Q: The target is plasmid stabilization protein from Flavobacteriaceae, and the binder is a 66-residue miniprotein. The two starting sequences are below.

Target sequence: MDYKIKYTKESISELNKAFTFYRSKELDLGQRFKKSFQKIKLELKENPKLFKQVENNHRRAILSSSFPFTVHYLVNEKTRIVKIIGVFHQSRNLELVKEKIKIRKIHELKHEMKMKNRMKELEKTRKRKELEKGKGIDRSRFRSR

Starting binder, the first baseline: MTIEELREKIDYYQPKLDWASFQWLQQPDGDPNAVISNETLQIMIDPGIKKVMKYKKQLKEKLGLQ

Modelled complex:
Amino acid sequence: MDYKIKYTKESISELNKAFTFYRSKELDLGQRFKKSFQKIKLELKENPKLFKQVENNHRRAILSSSFPFTVHYLVNEKTRIVKIIGVFHQSRNLELVKEKIKIRKIHELKHEMKMKNRMKELEKTRKRKELEKGKGIDRSRFRSR
Amino acid sequence: MTIEELREKIDYYQPKLDWASFQWLQQPDGDPNAVISNETLQIMIDPGIKKVMKYKKQLKEKLGLQ
């Protein structure tokens, strides 16, 4: 039912930078940033399609009015994974942000294709080993007698 | 501290701060299943922030940066 939240290295770094900035200013700001992020996480887990669609499976949400960050994420309905790929302050150059996101989306697509191919190869190997195990069991019966 | 020593200190402390900060950020308050409590993570985070900021400031000064 709920989606699982995953993160790119870049999005973790961006979250950490935002958090440490607010925490260094005031402890309460760090706590409020966490609360805003936790609220978005819950909403993404329950209904990731509620927020604005950018293109295909790419969507974006605004963290809060107090913390004007745009959270960019990819929805995979089959695996039920929401992958957060970028977190940018709304004052950032929009074209620079768009270019960074484009590169990360390409990287994620390539990674998904690679993992899909690896899973196909692992399944072929598993089936071959099961076949060989069956032959070994038959040989063991003849040999043990 | 030399520039090299400052870089070594930052390389040592920054990843530890990043890990603790992300755990704290994603972990709900009062999670009974947490391996490390939010209170314990805060003990790591707040001194870590100060330490990393201090070394980065000293490094910038030695490099002639803003």

Every structure and every effect on binding discussed here was computed by a structure prediction model scoring the interface, not measured in a laboratory.

Take Phe22Ser first. Phe22 sits in the binder's first helix, where its ring packs against the target's Tyr7 and Ile12 and its backbone hydrogen-bonds to the target's Asn16. Is this edit predicted to weaken or strengthen binding to the target?

A: Weaken, and by a large margin, so the starting design remains the baseline. Ser22 has only marginal contact with the target's Ile12 and Asn16. Nearby, binder Gln26 picks up packing on Tyr7, while binder Leu25 loses its packing on the target's Phe37. The likely reason is that serine is too small and polar to replace a large greasy ring beside Tyr7 and Ile12.

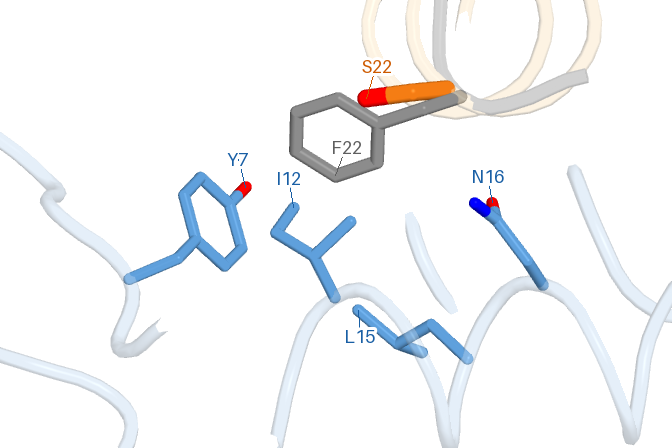
Phe22Ser in close-up, with the old side chain in gray, the new one in orange and the target's Tyr7, Ile12, Leu15 and Asn16 in blue. Each close-up shows one of several predicted models, with close polar atoms joined by dashes; some don't hold up in repeat predictions, and the text doesn't count them.

Q: Now Asp46Glu, in the binder's second helix. Asp46 forms a salt bridge with the target's Arg23, and glutamate keeps the charge but is one carbon longer. Hypothetically, would the prediction make this mutant better or worse at binding the target?

A: Worse, though not drastically so, and the baseline is unchanged. Glu46 is still modelled in a salt bridge with Arg23, so the listed contacts don't explain the drop. The extra length may suit this spot less well, but that is only a guess.

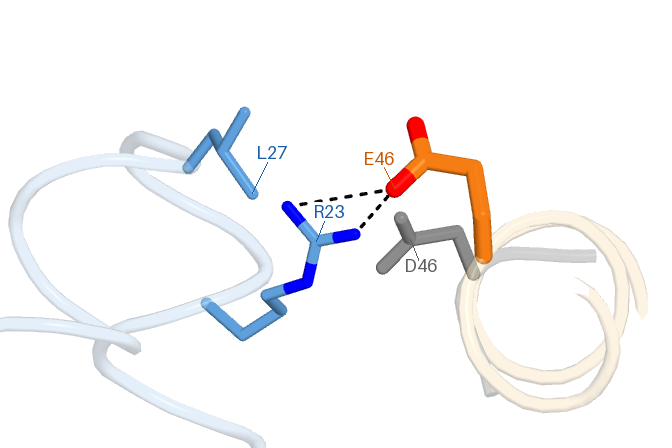
Asp46Glu in close-up, with the target's Arg23 and Leu27.

Q: I'm worried Ser21Val might wreck binding. Ser21 is on the first helix and packs against the target's Phe19, and valine is bulkier and greasier. Should I be?

A: Yes, to a degree: binding is predicted to worsen, and the baseline stays put. Val21 keeps the packing on Phe19 and adds some on the target's Asn16. Binder Gln26 and Gln27 also gain hydrogen bonds, to the target's Lys41 and Gln38. Against that, Phe22 loses its backbone hydrogen bond to Asn16, and Leu25 loses its packing on Phe37. Perhaps valine's extra bulk disturbs the neighbouring contacts more than its own packing repays.

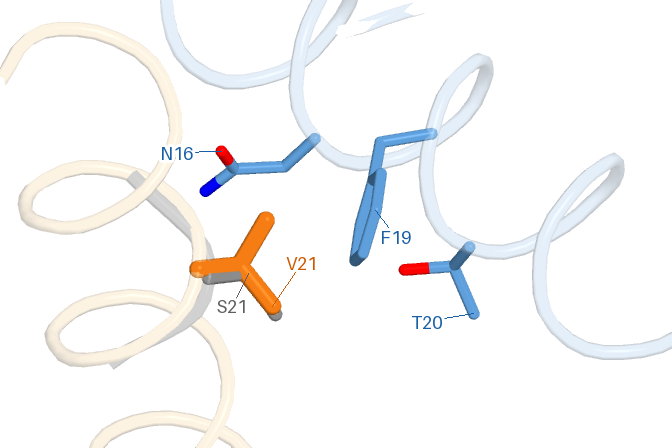
Ser21Val in close-up, with the target's Asn16, Phe19 and Thr20.

Q: Quick one: does Pro28Gln make the binder bind the target better, according to the model? Pro28 lies in the loop after the first helix and makes only slight contact with the target's Gln38.

A: No, it is predicted to bind far worse, and the baseline holds. The model can't place Gln28 at the interface with any confidence, so there are no new contacts to read. Since Pro28 touches so little, lost contact is a poor explanation. Proline's stiffness may help hold the loop in shape, though the contacts can't show that.

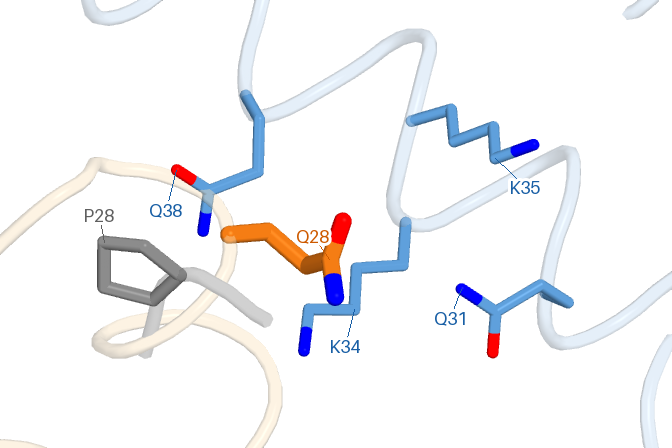
Pro28Gln laid onto the earlier design's pose, with the target's Gln31, Lys34, Lys35 and Gln38.

Q: Next is Gln26Glu, near the end of the first helix. Gln26 reaches the target through its backbone, which hydrogen-bonds to Gln38 and Lys41. Does the edit make this a better binder in the predictions?

A: Yes, it does, and this mutant becomes the baseline. The backbone hydrogen bonds to Gln38 and Lys41 remain. Glu26 also forms a salt bridge with Lys41, packs on it, and both packs on and hydrogen-bonds to the target's Tyr7. The likely gain is the negative charge, which glutamine lacks, placed beside a positive lysine.

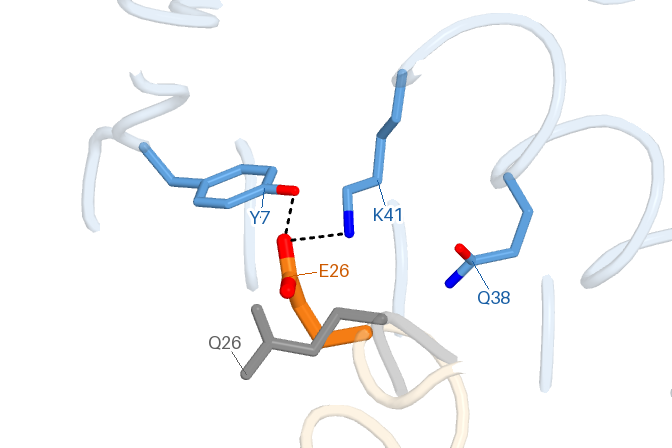
Gln26Glu in close-up, with the target's Tyr7, Gln38 and Lys41.

Q: With Glu26 in the baseline, consider Leu25Ser, one residue earlier. Leu25 packs on the target's Leu15, Phe33, Lys34 and Phe37, and its backbone hydrogen-bonds to Gln38. Is binding predicted to weaken or strengthen?

A: It weakens, by a lot, and the Glu26 design stays the baseline. Ser25 gets no reliable placement against the target, so the model offers no replacement for leucine's contacts. Serine is small and polar, probably a poor match for a site lined by Leu15 and two phenylalanines.

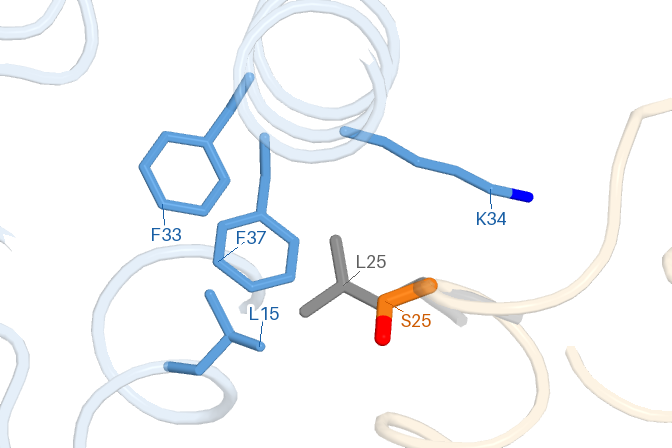
Leu25Ser in close-up, with the target's Leu15, Phe33, Lys34 and Phe37.

Q: Then Leu25Glu, at the same position and with the same contacts at stake. Glutamate is larger than serine and could in principle attract Lys34. Hypothetically, would the model rate this mutant better or worse?

A: Far worse, so the baseline is kept. Glu25 isn't confidently positioned either, and no salt bridge with Lys34 can be claimed. A charged group is probably costly among these greasy side chains, even with a lysine close by.

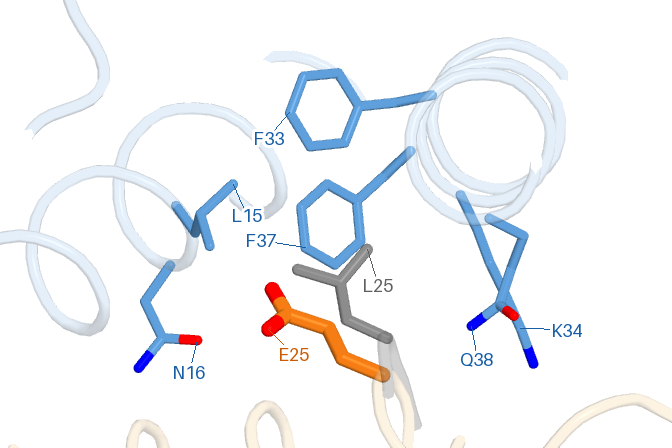
Leu25Glu laid onto the earlier design's pose, with the target's Leu15, Asn16, Phe33, Lys34, Phe37 and Gln38.

Q: I'm worried Ile49Asn might wreck binding. Ile49 is on the second helix and packs on the target's Thr20, Arg23 and Ser24. Asparagine is polar, but so are those three neighbours. Should I be?

A: Yes, binding is predicted to be far worse, and the baseline doesn't change. Asn49 makes only faint contact with Thr20 and Arg23. Elsewhere, binder Asp29 loses a hydrogen bond to the target's Gln31, and binder Met53 loses its packing on Ser24. Isoleucine's greasy bulk seems to matter here even though the facing residues are polar.

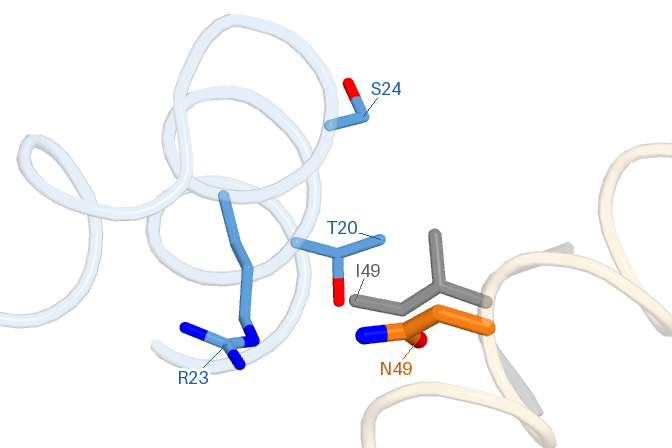
Ile49Asn in close-up, with the target's Thr20, Arg23 and Ser24.

Q: Back to the loop with Pro28Arg. Pro28 has slight contact with the target's Lys34 and Gln38. Does arginine here make the binder bind the target better, as modelled?

A: No, the prediction is much worse binding, and the baseline stands. As with Gln28, the model has no trustworthy position for Arg28. Losing proline's rigidity would fit both mutants, and a positive charge near Lys34 could add to the trouble here. Neither idea is proven by the contacts.

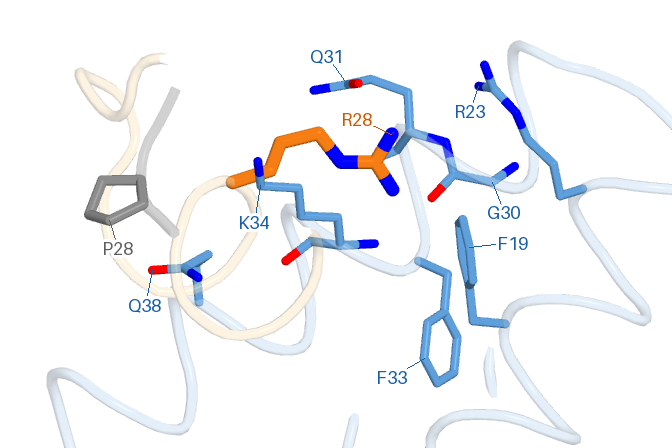
Pro28Arg laid onto the earlier design's pose, with target residues including Gln31, Lys34 and Gln38.

Q: Gln42Tyr is on the second helix, where Gln42 brushes the target's Arg23 and Gln31. Does a large aromatic ring there make a better binder in the predictions?

A: No, a much worse one, and the baseline is retained. Tyr42 does pack on Arg23 and on the target's Leu27, more than glutamine managed. But Ile49 loses its packing on Thr20 and Ser24, and Asp29 loses its hydrogen bond to Gln31. A plausible reading is that the ring is too big for this spot and costs its neighbours their contacts.

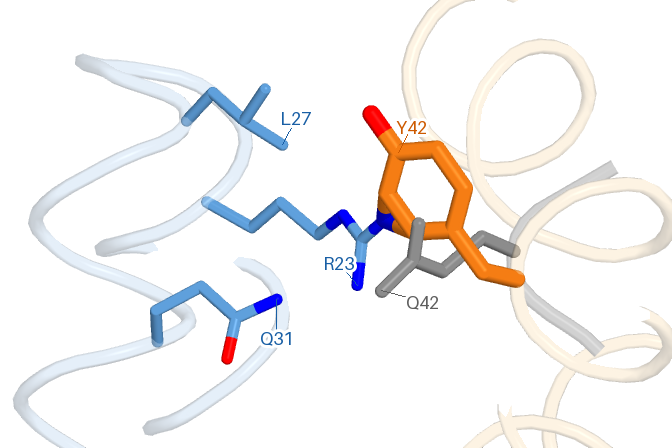
Gln42Tyr in close-up, with the target's Arg23, Leu27 and Gln31.

Q: Leu25 again, now as Leu25Gln. The leucine still packs on Leu15, Phe33, Lys34 and Phe37. Glutamine is similar in length to glutamate but uncharged. Is it predicted to weaken or strengthen binding?

A: It weakens binding greatly, and the baseline remains. Gln25 has no dependable position at the interface. Because this side chain is neutral, charge alone can't account for the failures here; polarity is the simpler common thread.

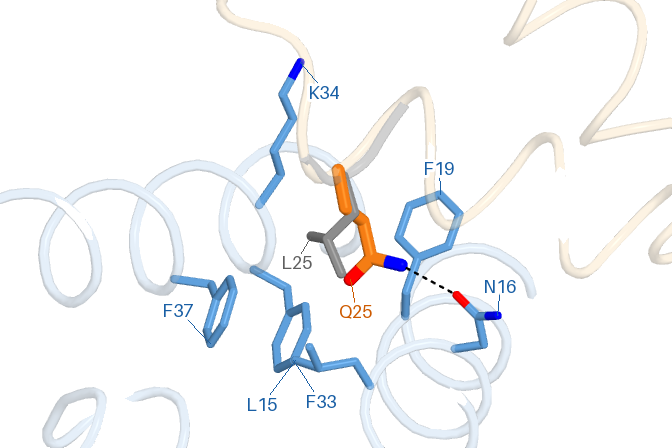
Leu25Gln in close-up, with target residues including Leu15, Phe33, Lys34 and Phe37.

Q: Ile45Leu is a subtler swap on the second helix. Ile45 packs on the target's Phe19, and leucine has the same number of atoms in a different branching pattern. Hypothetically, better or worse?

A: Predicted far worse, so the baseline is unchanged. Leu45 still packs on Phe19. Ser21 gains a hydrogen bond to Asn16, while Asp29 loses the one to Gln31. These contacts don't account for so large a drop. The difference in side-chain shape may matter, but that is tentative.

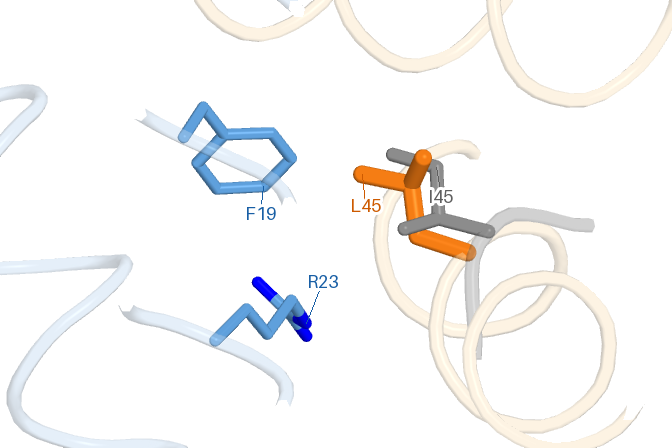
Ile45Leu in close-up, with the target's Phe19 and Arg23.

Q: I'm worried Asp29Arg might wreck binding. Asp29 is in the loop, with a salt bridge to the target's Lys34 and a hydrogen bond to Gln31. Should I be?

A: Somewhat: binding is predicted to worsen, though less severely than with many of the earlier edits. The baseline stays. Arg29 makes only passing contact with Gln31 and Lys34. The edit turns an attraction to Lys34 into a likely repulsion, positive against positive.

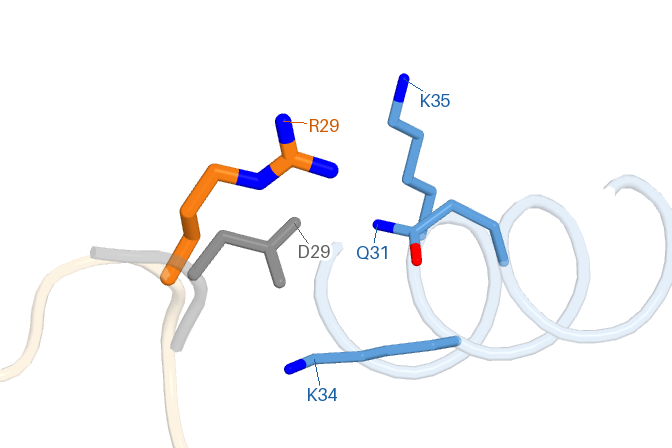
Asp29Arg in close-up, with the target's Gln31, Lys34 and Lys35.

Q: What about Leu25Arg, which puts a long, positively charged chain where leucine packs on Leu15, Phe33, Lys34 and Phe37? Does the model say it binds better?

A: No, far worse, and the baseline holds. Arg25 can't be placed with confidence. It shares its polarity with the serine, glutamate and glutamine tried here, and its charge is also the wrong sign for Lys34.

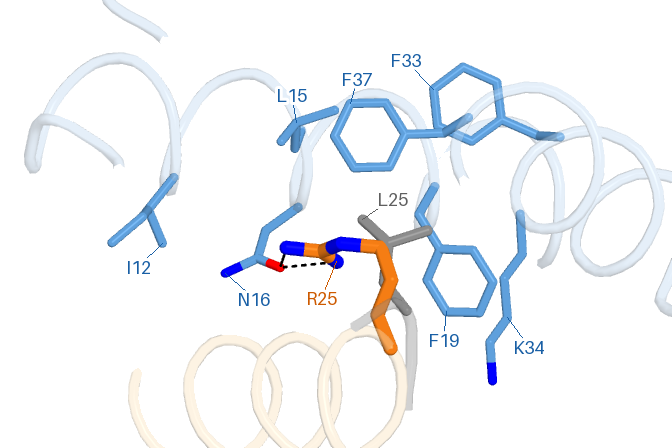
Leu25Arg in close-up, with target residues including Leu15, Phe33, Lys34 and Phe37.

Q: Next, Trp24Phe on the first helix. Trp24 packs on the target's Phe19, Gly30, Gln31 and Lys34, and its backbone hydrogen-bonds to Lys34. Does the smaller ring make a better binder in the predictions?

A: Yes, it does, and this mutant, carrying both Phe24 and Glu26, is the new baseline. Phe24 keeps the packing on Phe19 and Lys34 and the backbone hydrogen bond, but gives up Gly30 and Gln31. Meanwhile binder Gln42 now packs on and hydrogen-bonds to Arg23. Perhaps the smaller ring eases the fit for its surroundings while staying aromatic.

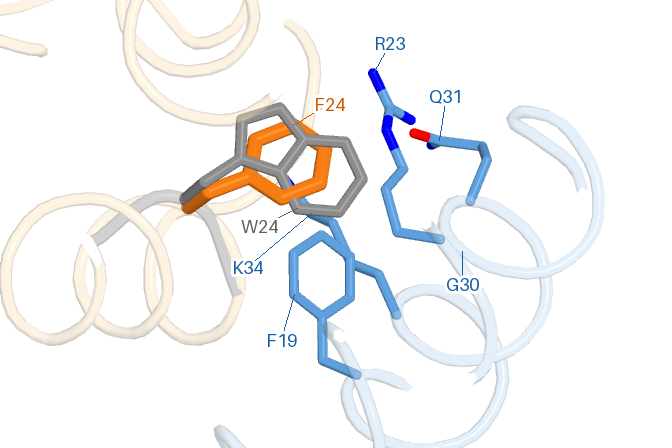
Trp24Phe in close-up, with the target's Phe19, Arg23, Gly30, Gln31 and Lys34.

Q: Going smaller still, Phe24Leu removes the ring that packs on Phe19 and Lys34. Is binding predicted to weaken or strengthen?

A: It weakens sharply, and the Phe24 design remains the baseline. Leu24 packs on Phe19 and keeps the backbone hydrogen bond to Lys34, but no longer packs on that lysine. Phe22 gains packing on Leu15 and Leu25 on Phe37, while Leu17 loses Thr20, Ser21 loses Phe19 and Gln42 loses its hydrogen bond to Arg23. An aromatic ring, flat and well suited to lie against a lysine, seems to be worth keeping here.

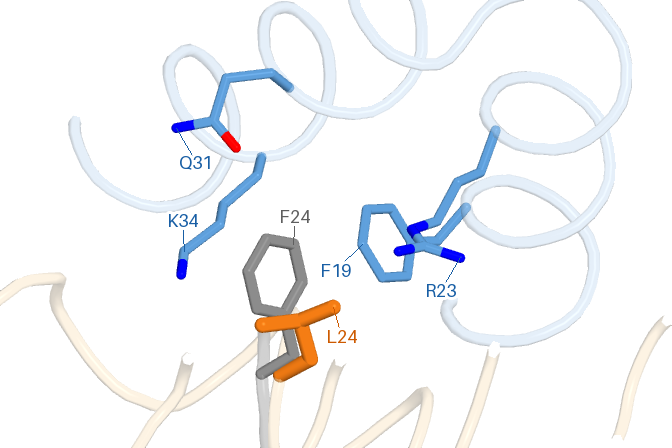
Phe24Leu in close-up, with the target's Phe19, Arg23, Gln31 and Lys34.

Q: Leu25Asp tests a short acid in the new baseline, where Leu25 packs on Leu15, Phe19, Phe33 and Lys34. Hypothetically, better or worse at binding?

A: Much worse, by prediction, and the baseline is kept. Asp25 has no confident position. A short, charged side chain most likely can't stand in for leucine's greasy contact.

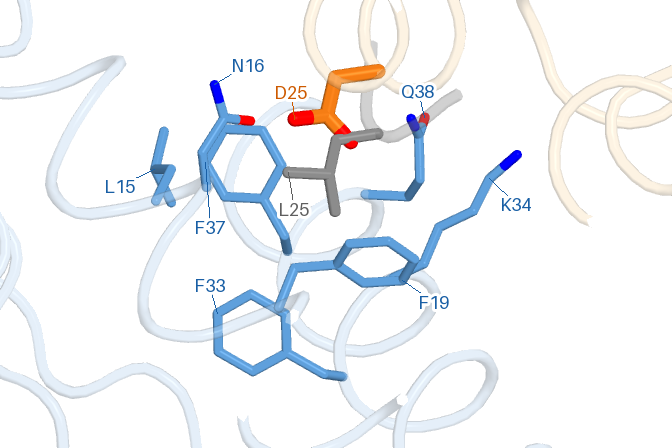
Leu25Asp laid onto the earlier design's pose, with target residues including Leu15, Phe19, Phe33 and Lys34.

Q: I'm worried Gln42Glu might wreck binding. In this baseline Gln42 packs on and hydrogen-bonds to the target's Arg23. Should I be?

A: No, the predictions leave binding about the same, and the baseline keeps Gln42. Glu42 still packs on Arg23 and exchanges the hydrogen bond for a salt bridge. The two interactions seem to be worth roughly the same here.

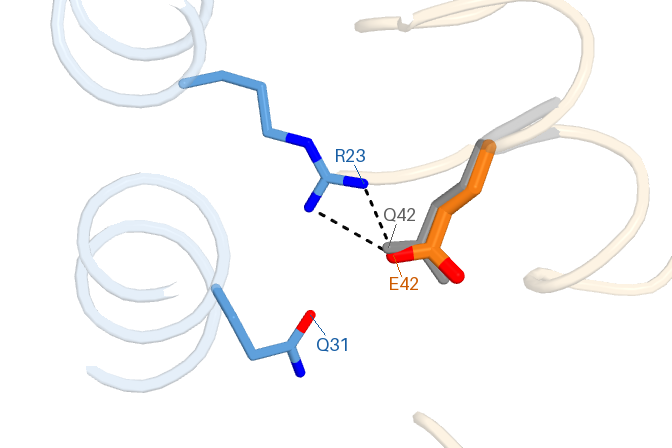
Gln42Glu in close-up, with the target's Arg23 and Gln31.

Q: So which design comes out best overall?

A: The one with Gln26Glu and Trp24Phe together, predicted to bind far better than the starting design. Each edit was favored when it was added.

Best design: MTIEELREKIDYYQPKLDWASFQFLEQPDGDPNAVISNETLQIMIDPGIKKVMKYKKQLKEKLGLQ

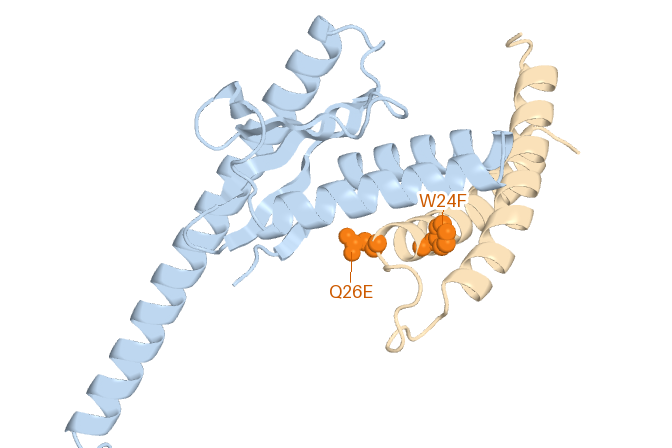
The whole complex, with the target in pale blue, the binder in pale orange and the side chains that differ from the start as orange spheres.

Q: What does this target want from a binder?

A: The predictions favor a greasy core on the first helix, ringed by acids. Position 25 should be leucine, facing Leu15, Phe19, Phe33 and Lys34: serine, glutamine, glutamate, aspartate and arginine all fare far worse. Position 22 favors phenylalanine over serine, against Tyr7 and Ile12. Position 24 wants an aromatic ring on Phe19 and Lys34, with phenylalanine ahead of tryptophan and leucine far behind. Position 21 prefers small serine to valine.

On the second helix, keep isoleucine at 45 and 49. Leucine at 45 and asparagine at 49 are both strongly disfavored, the first for reasons the contacts don't reveal.

The target's positive residues call for acids: glutamate at 26 for Lys41, and aspartate at 29 for Lys34 and at 46 for Arg23. Length can matter too, since glutamate at 46 does worse despite keeping its salt bridge. Position 42 accepts glutamine or glutamate near Arg23, but not bulky tyrosine.

Leave Pro28 alone, even though it hardly contacts the target. Above all, avoid polar side chains in the greasy core, positive charge facing Lys34, and extra bulk that costs neighbouring residues their contacts.